A phenylalanine on a helix, with a glutamine beside it, is the most distinctive residue of this site on a GNAT family acetyltransferase from Methylophilaceae. Nearby strands offer leucines and valines, and the loops add prolines, a histidine and aspartates. The binder is a 67-residue helical minibinder.

Target sequence: MTVQRTKLIIHTLAMHDPLWPACCHIRQRVFIEEQHVPVSLEWDETDETALHLLASRDGQAVACARVVPEGYIGRMAVLPEWRRQGVGEALLLQAIQTCRQFDVTHARLSAQMHAIGFYQQAGFEVCSEPYLDANILHVDMQLELV

Starting binder sequence: SPEEEEKRRRLERFRRRQMRKAGISEAQYREMRRRYRDPLDDPSLSLREQQFRFFAALNVFLRELNQ

Every structure and outcome here comes from computed predictions, and none from measured binding. Each step edits the template, meaning the best design so far. The first template is the starting binder, which cannot be placed on the target with confidence.

## Step 1: R48F

Q: How is R48F predicted to change binding to the target?

A: It erodes predicted binding. The edit trades a flexible, positive side chain on binder helix 3 for an aromatic ring. Neither version has a reliable placement, so contacts cannot explain the loss. The template keeps R48.

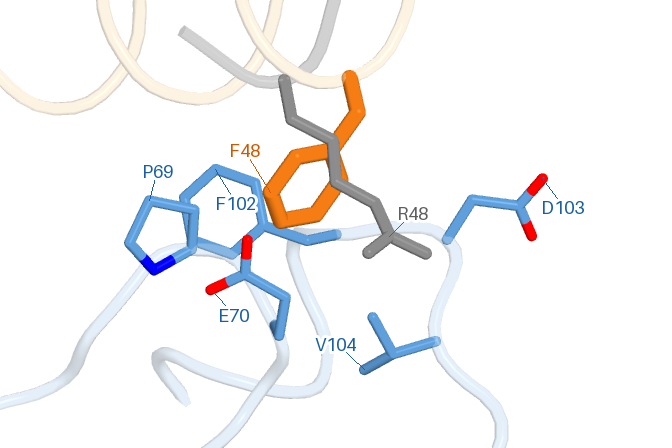
Binder edit R48F is shown with the old side chain in gray, the new one in orange, and target residues including P69 and F102 in blue. These views use one predicted model apiece and draw its polar contacts as dashes; the text counts only contacts that most of the models share.

## Step 2: N59D and R63S

Q: Do N59D and R63S together make a better or a worse binder in the prediction?

A: A worse predicted binder. Both edits lie on helix 3, where one adds a negative charge and the other removes a positive one. With no trustworthy pose before or after, and both edits made at once, neither can take the blame. Both are dropped.

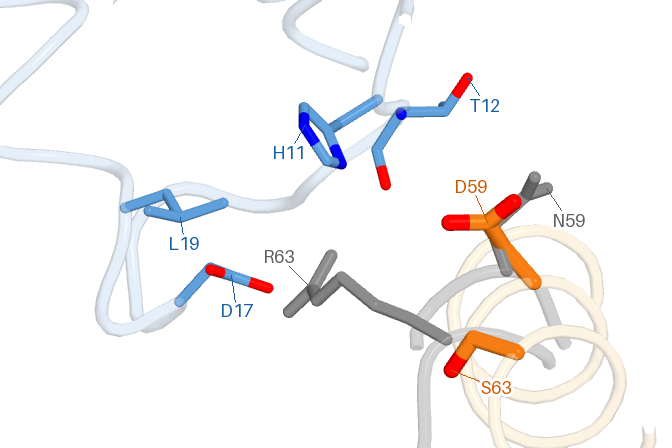
Binder edits N59D and R63S appear with target H11, T12, D17 and L19.

## Step 3: A56G and R63I

Q: Are A56G and R63I expected to render the binder less effective, or more?

A: Less effective, by prediction. On helix 3, glycine removes a methyl group and isoleucine replaces a long, charged side chain with a branched, nonpolar one. Glycine tends to loosen helices, but the binder's placement remains uncertain and the cause stays open. The template is unchanged.

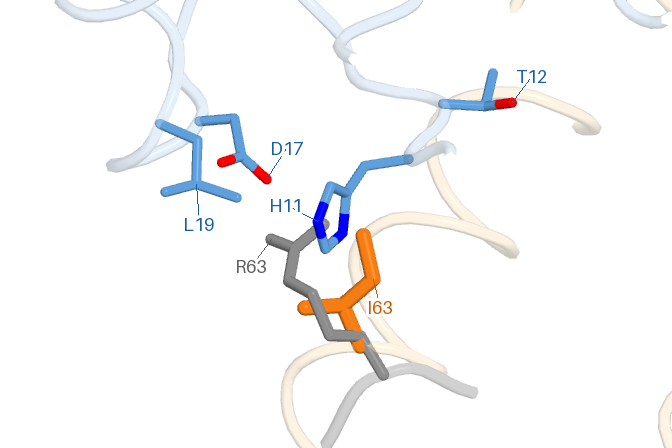
Binder edit R63I is drawn with target H11, T12, D17 and L19.

## Step 4: N59Q

Q: How does N59Q rate for predicted binding: helps, hurts, or neutral?

A: Neutral. The edit keeps the amide at this helix 3 position and lengthens its reach by one carbon. Neither design settles convincingly on the target, so there are no contacts to compare. The template keeps N59.

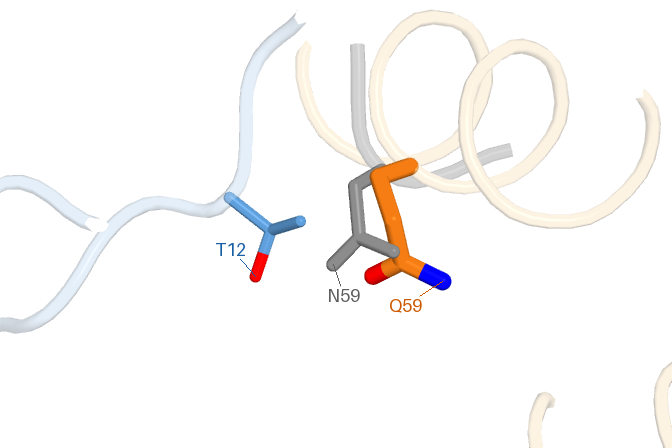
Binder edit N59Q is shown with target T12.

## Step 5: Q51D

Q: Hypothetically, would Q51D make modelled binding worse or better?

A: Worse. Aspartate is shorter than glutamine, negatively charged and less comfortable within a helix. Any of these differences could matter on helix 3, but without a dependable pose for either design they remain guesses. The template keeps Q51.

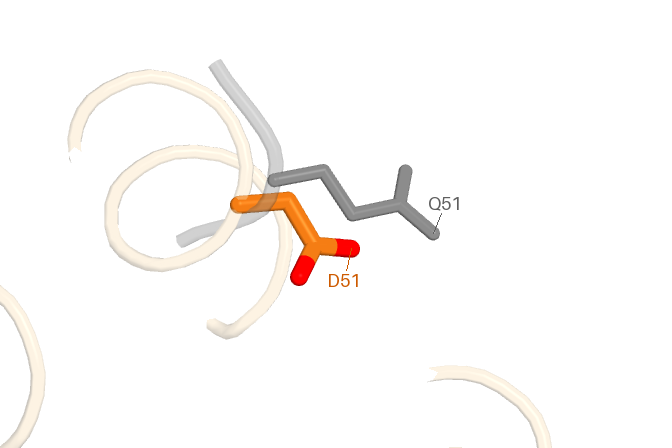
Binder edit Q51D is shown with the old binder laid onto the new pose and no target residue near enough to draw.

## Step 6: V60L

Q: Briefly, what does V60L do to predicted binding?

A: It boosts predicted binding greatly. The binder now takes a defined position on the target, with L60 on helix 3 just grazing target D17. So light a contact hardly explains so large a gain. Leucine favors helices more than valine does and reaches farther, so it may steady helix 3 in a shape that fits the site. L60 enters the template.

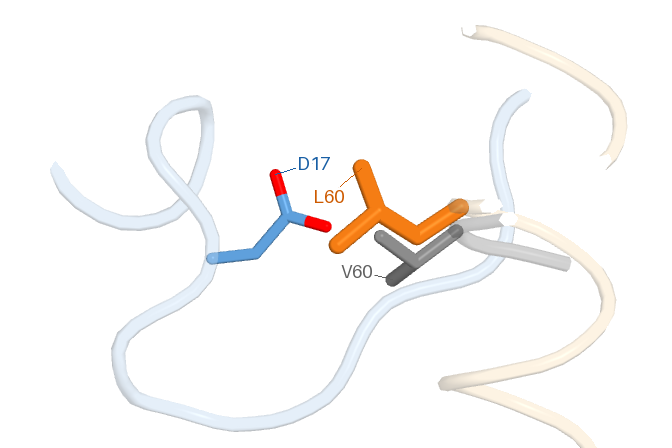
Binder edit V60L appears with target D17.

## Step 7: E49Q

Q: Could you assess whether E49Q yields a better or a worse predicted binder?

A: A better one. Binder E49, on helix 3, rests against target T49. Glutamine keeps that contact and also reaches target P69, while neighboring binder R48 gains a hydrogen bond to the backbone of that proline. The two side chains are similar in size, so losing the negative charge plausibly lets this end of the helix settle near a surface that includes target E48. Q49 is carried forward.

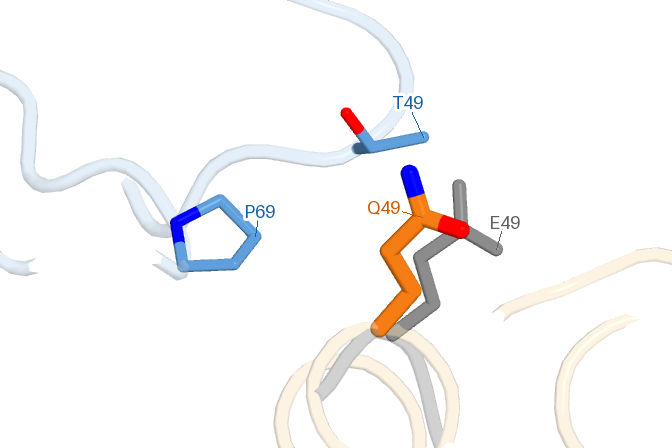
Binder edit E49Q is drawn with target T49 and P69.

## Step 8: I24L and A56G

Q: Do I24L and A56G render the binder any less or more effective in the model?

A: No; it is predicted to be about equally effective. Binder position 24 lies in a loop and makes no lasting target contact with either side chain. On helix 3, A56 nestles against target L13 and A14, whereas glycine only brushes target A14 and L51.

Binder Q18 and K21 also lose their hydrogen bonds to target Q101, and binder R63 leaves target H11. The contacts do not explain why these losses cost so little. Neither edit is kept.

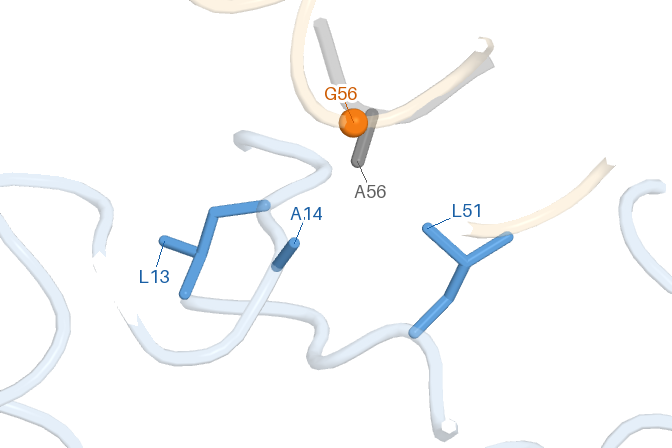
Binder edit A56G is shown with target L13, A14 and L51.

## Step 9: R8E and F55Y

Q: Rate R8E with F55Y for modelled binding: helps, hurts, or neutral?

A: Neutral. R8E reverses a charge on helix 1 at a position with no steady hold on the target. On helix 3, tyrosine lies against target T12, L51, Q101 and F102, just as F55 does. The shared ring probably does the work, with little added by the hydroxyl. The template keeps R8 and F55.

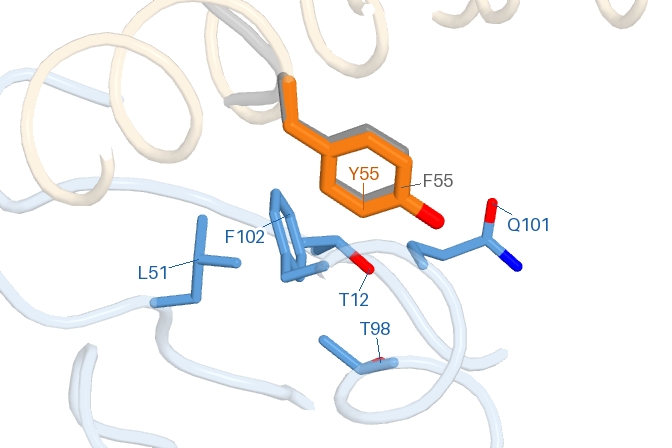
Binder edit F55Y appears with target T12, L51, T98, Q101 and F102.

## Step 10: R13A and R15E

Q: Would R13A and R15E be expected to make binding worse or better?

A: Better, in the prediction. Neither helix 1 position engages the target consistently, before or after. Elsewhere, binder L60 now packs against target D17, and binder K21 loses its hydrogen bond to target Q101.

The benefit therefore seems indirect. Removing positive charge from an arginine-rich helix may ease repulsion within the binder, though the share of each edit is unknown. Both join the template.

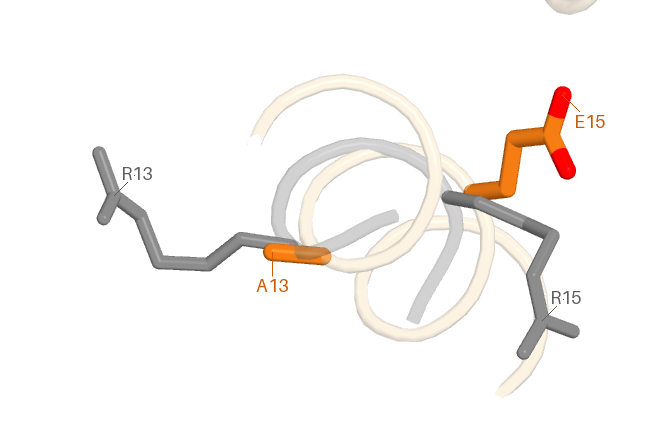
Binder edits R13A and R15E are shown with no target residue close enough to draw.

## Step 11: F55Y

Q: How does F55Y alone change computed binding?

A: It leaves computed binding about as is. Either ring on helix 3 meets target T12, L51, Q101 and F102. With no second edit to mask its effect, the hydroxyl appears tolerated but unrewarded. The template keeps F55.

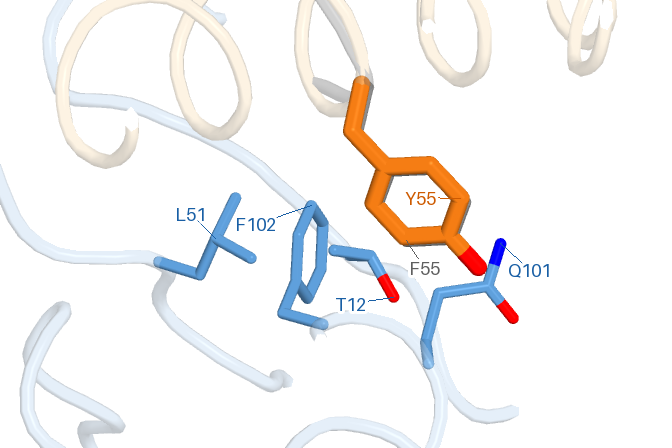
Binder edit F55Y is drawn with target T12, L51, Q101 and F102.

## Step 12: F52V

Q: Does F52V turn the template into a better or a worse predicted binder?

A: A worse one. From helix 3, F52 spreads across a nonpolar patch made of target A50, L51, V67, V68, P69 and F102. Valine retains only target L51, P69 and F102.

Its neighbors suffer too. Binder R48 and R53 lose their hydrogen bonds to the backbones of target P69 and E48, respectively, and binder Q49 comes off target T49. Binder K21 regains its bond to target Q101, which does not make up the difference. The large ring likely both fills the patch and holds the surrounding helix in place. F52 stays.

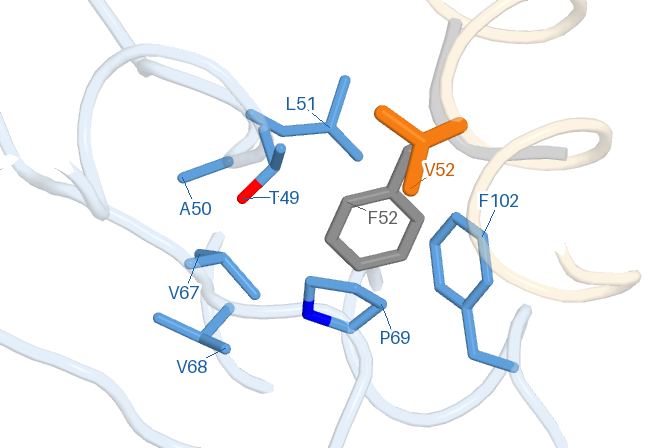
Binder edit F52V is shown with target residues including A50, L51, V67, V68, P69 and F102.

## Step 13: R63N

Q: Is R63N predicted to render the binder less effective, or more?

A: Far less effective, by prediction. In the template, R63 on helix 3 forms a salt bridge with target D17 and lies against target L19. With asparagine, the binder no longer has a reliable placement at all. A short, neutral amide presumably supplies neither the charge for the aspartate nor the long stem for the leucine. The earlier designs with serine or isoleucine here also fare worse, though each carries a second edit. R63 stays.

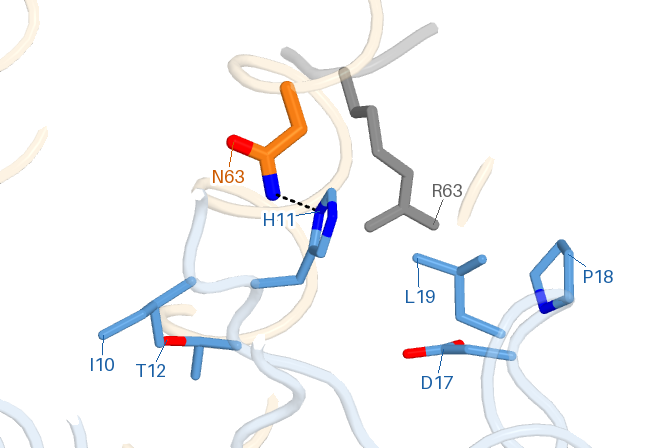
Binder edit R63N appears with target residues including H11, D17, P18 and L19.

## Step 14: P39V

Q: How does P39V rate for computed binding: helps, hurts, or neutral?

A: It helps. On helix 2, P39 only skims target H16, while valine packs against it. Binder N59 loosens its contact with target T12, yet the design still gains. Valine may offer the histidine ring a better nonpolar surface, and replacing proline may also relax the local backbone. V39 enters the template.

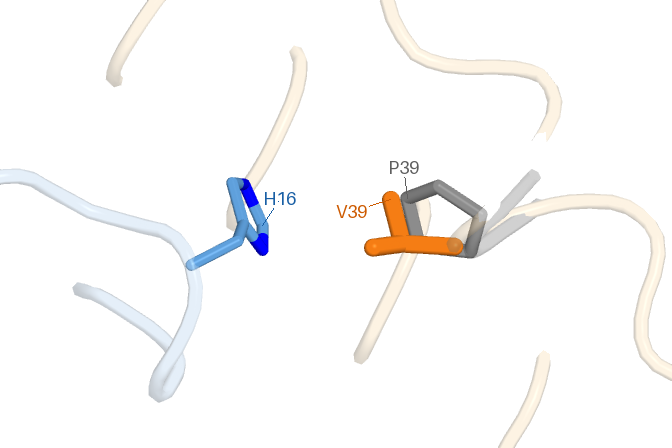
Binder edit P39V is drawn with target H16.

## Step 15: F55Y and N59F

Q: Hypothetically, would F55Y with N59F make predicted binding worse or better?

A: Far worse. On helix 3 of the template, F55 sits against target T12, Q101 and F102, and N59 lightly touches target T12. After the edits, no convincing pose remains. Since F55Y is neutral on an earlier template, suspicion falls on N59F, whose bulky ring may not fit between the helix and the target strand. Both edits are dropped.

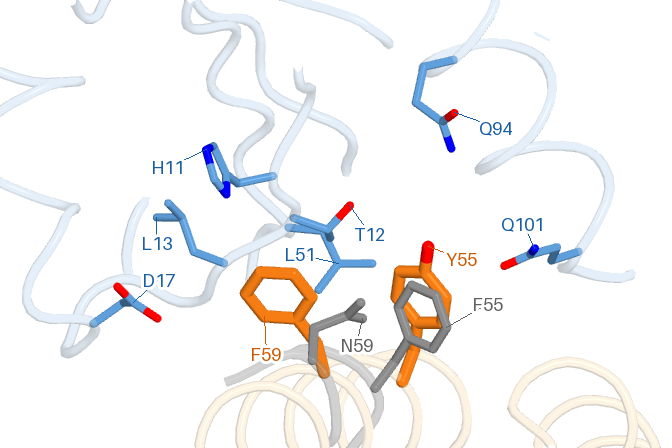
Binder edits F55Y and N59F are shown with target residues including H11, T12, L13, L51 and Q101.

## Step 16: F55Y

Q: Briefly, how does F55Y alone change the predicted binding of the current template?

A: It leaves predicted binding much as it is. Tyrosine on helix 3 keeps the contacts with target T12 and F102 but gives up target Q101. This points more firmly to N59F, alone or combined with the tyrosine, as the source of the loss in step 15. The template keeps F55.

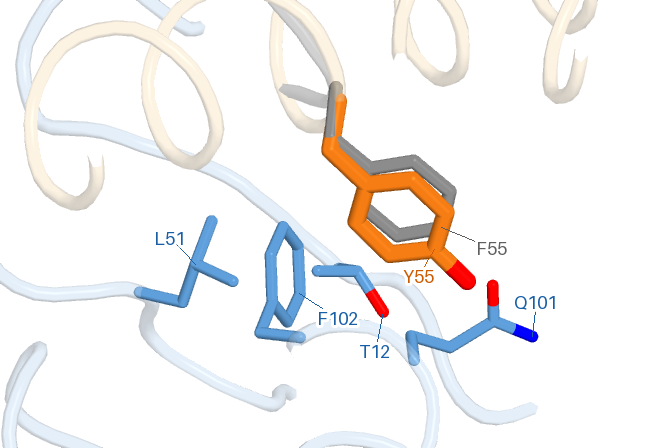
Binder edit F55Y appears with target T12, L51, Q101 and F102.

## What the target wants

The best design carries V60L, E49Q, R13A, R15E and P39V. It is predicted to bind far better than the starting binder, and its interface is modelled with confidence.

Final binder sequence: SPEEEEKRRRLEAFERRQMRKAGISEAQYREMRRRYRDVLDDPSLSLRQQQFRFFAALNLFLRELNQ

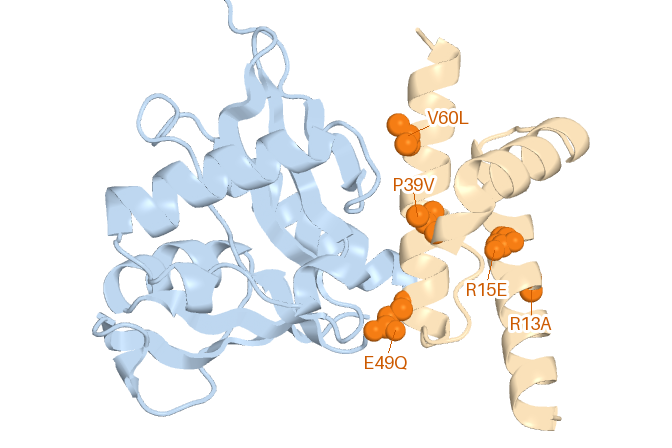
The whole final complex is shown with the target in pale blue, the binder in pale orange, and side chains that differ from the start as orange spheres.

The predictions favor an interface carried by binder helix 3, with aromatic rings at its center. Position 52 calls for a large nonpolar side chain such as phenylalanine to cover the patch around target L51, V67, V68 and F102. Position 55 accepts phenylalanine or tyrosine against target T12 and F102, and the small binder A56 fits against target L13 and A14.

Toward one end of that helix, the predictions favor leucine over valine at position 60, beside target D17 and P18, and arginine at position 63 to pair with target D17. Toward the other, they favor neutral glutamine over glutamate at position 49, while binder R48 and R53 hydrogen-bond to the target backbone and binder Q51 rests on target F102.

The other helices support the edges. Binder Y36 and V39 meet target H16, with valine preferred to proline. Binder F14 touches target F102, and binder Q18 hydrogen-bonds to target Q101. Less positive charge at binder positions 13 and 15, tested only as a pair, is also favored.

The binder edits the predictions most clearly discourage are shrinking F52 to valine, replacing R63 with a short neutral side chain and, probably, putting a bulky ring at position 59. R48F and Q51D are disfavored as well, though both are tested only on a binder with no settled pose.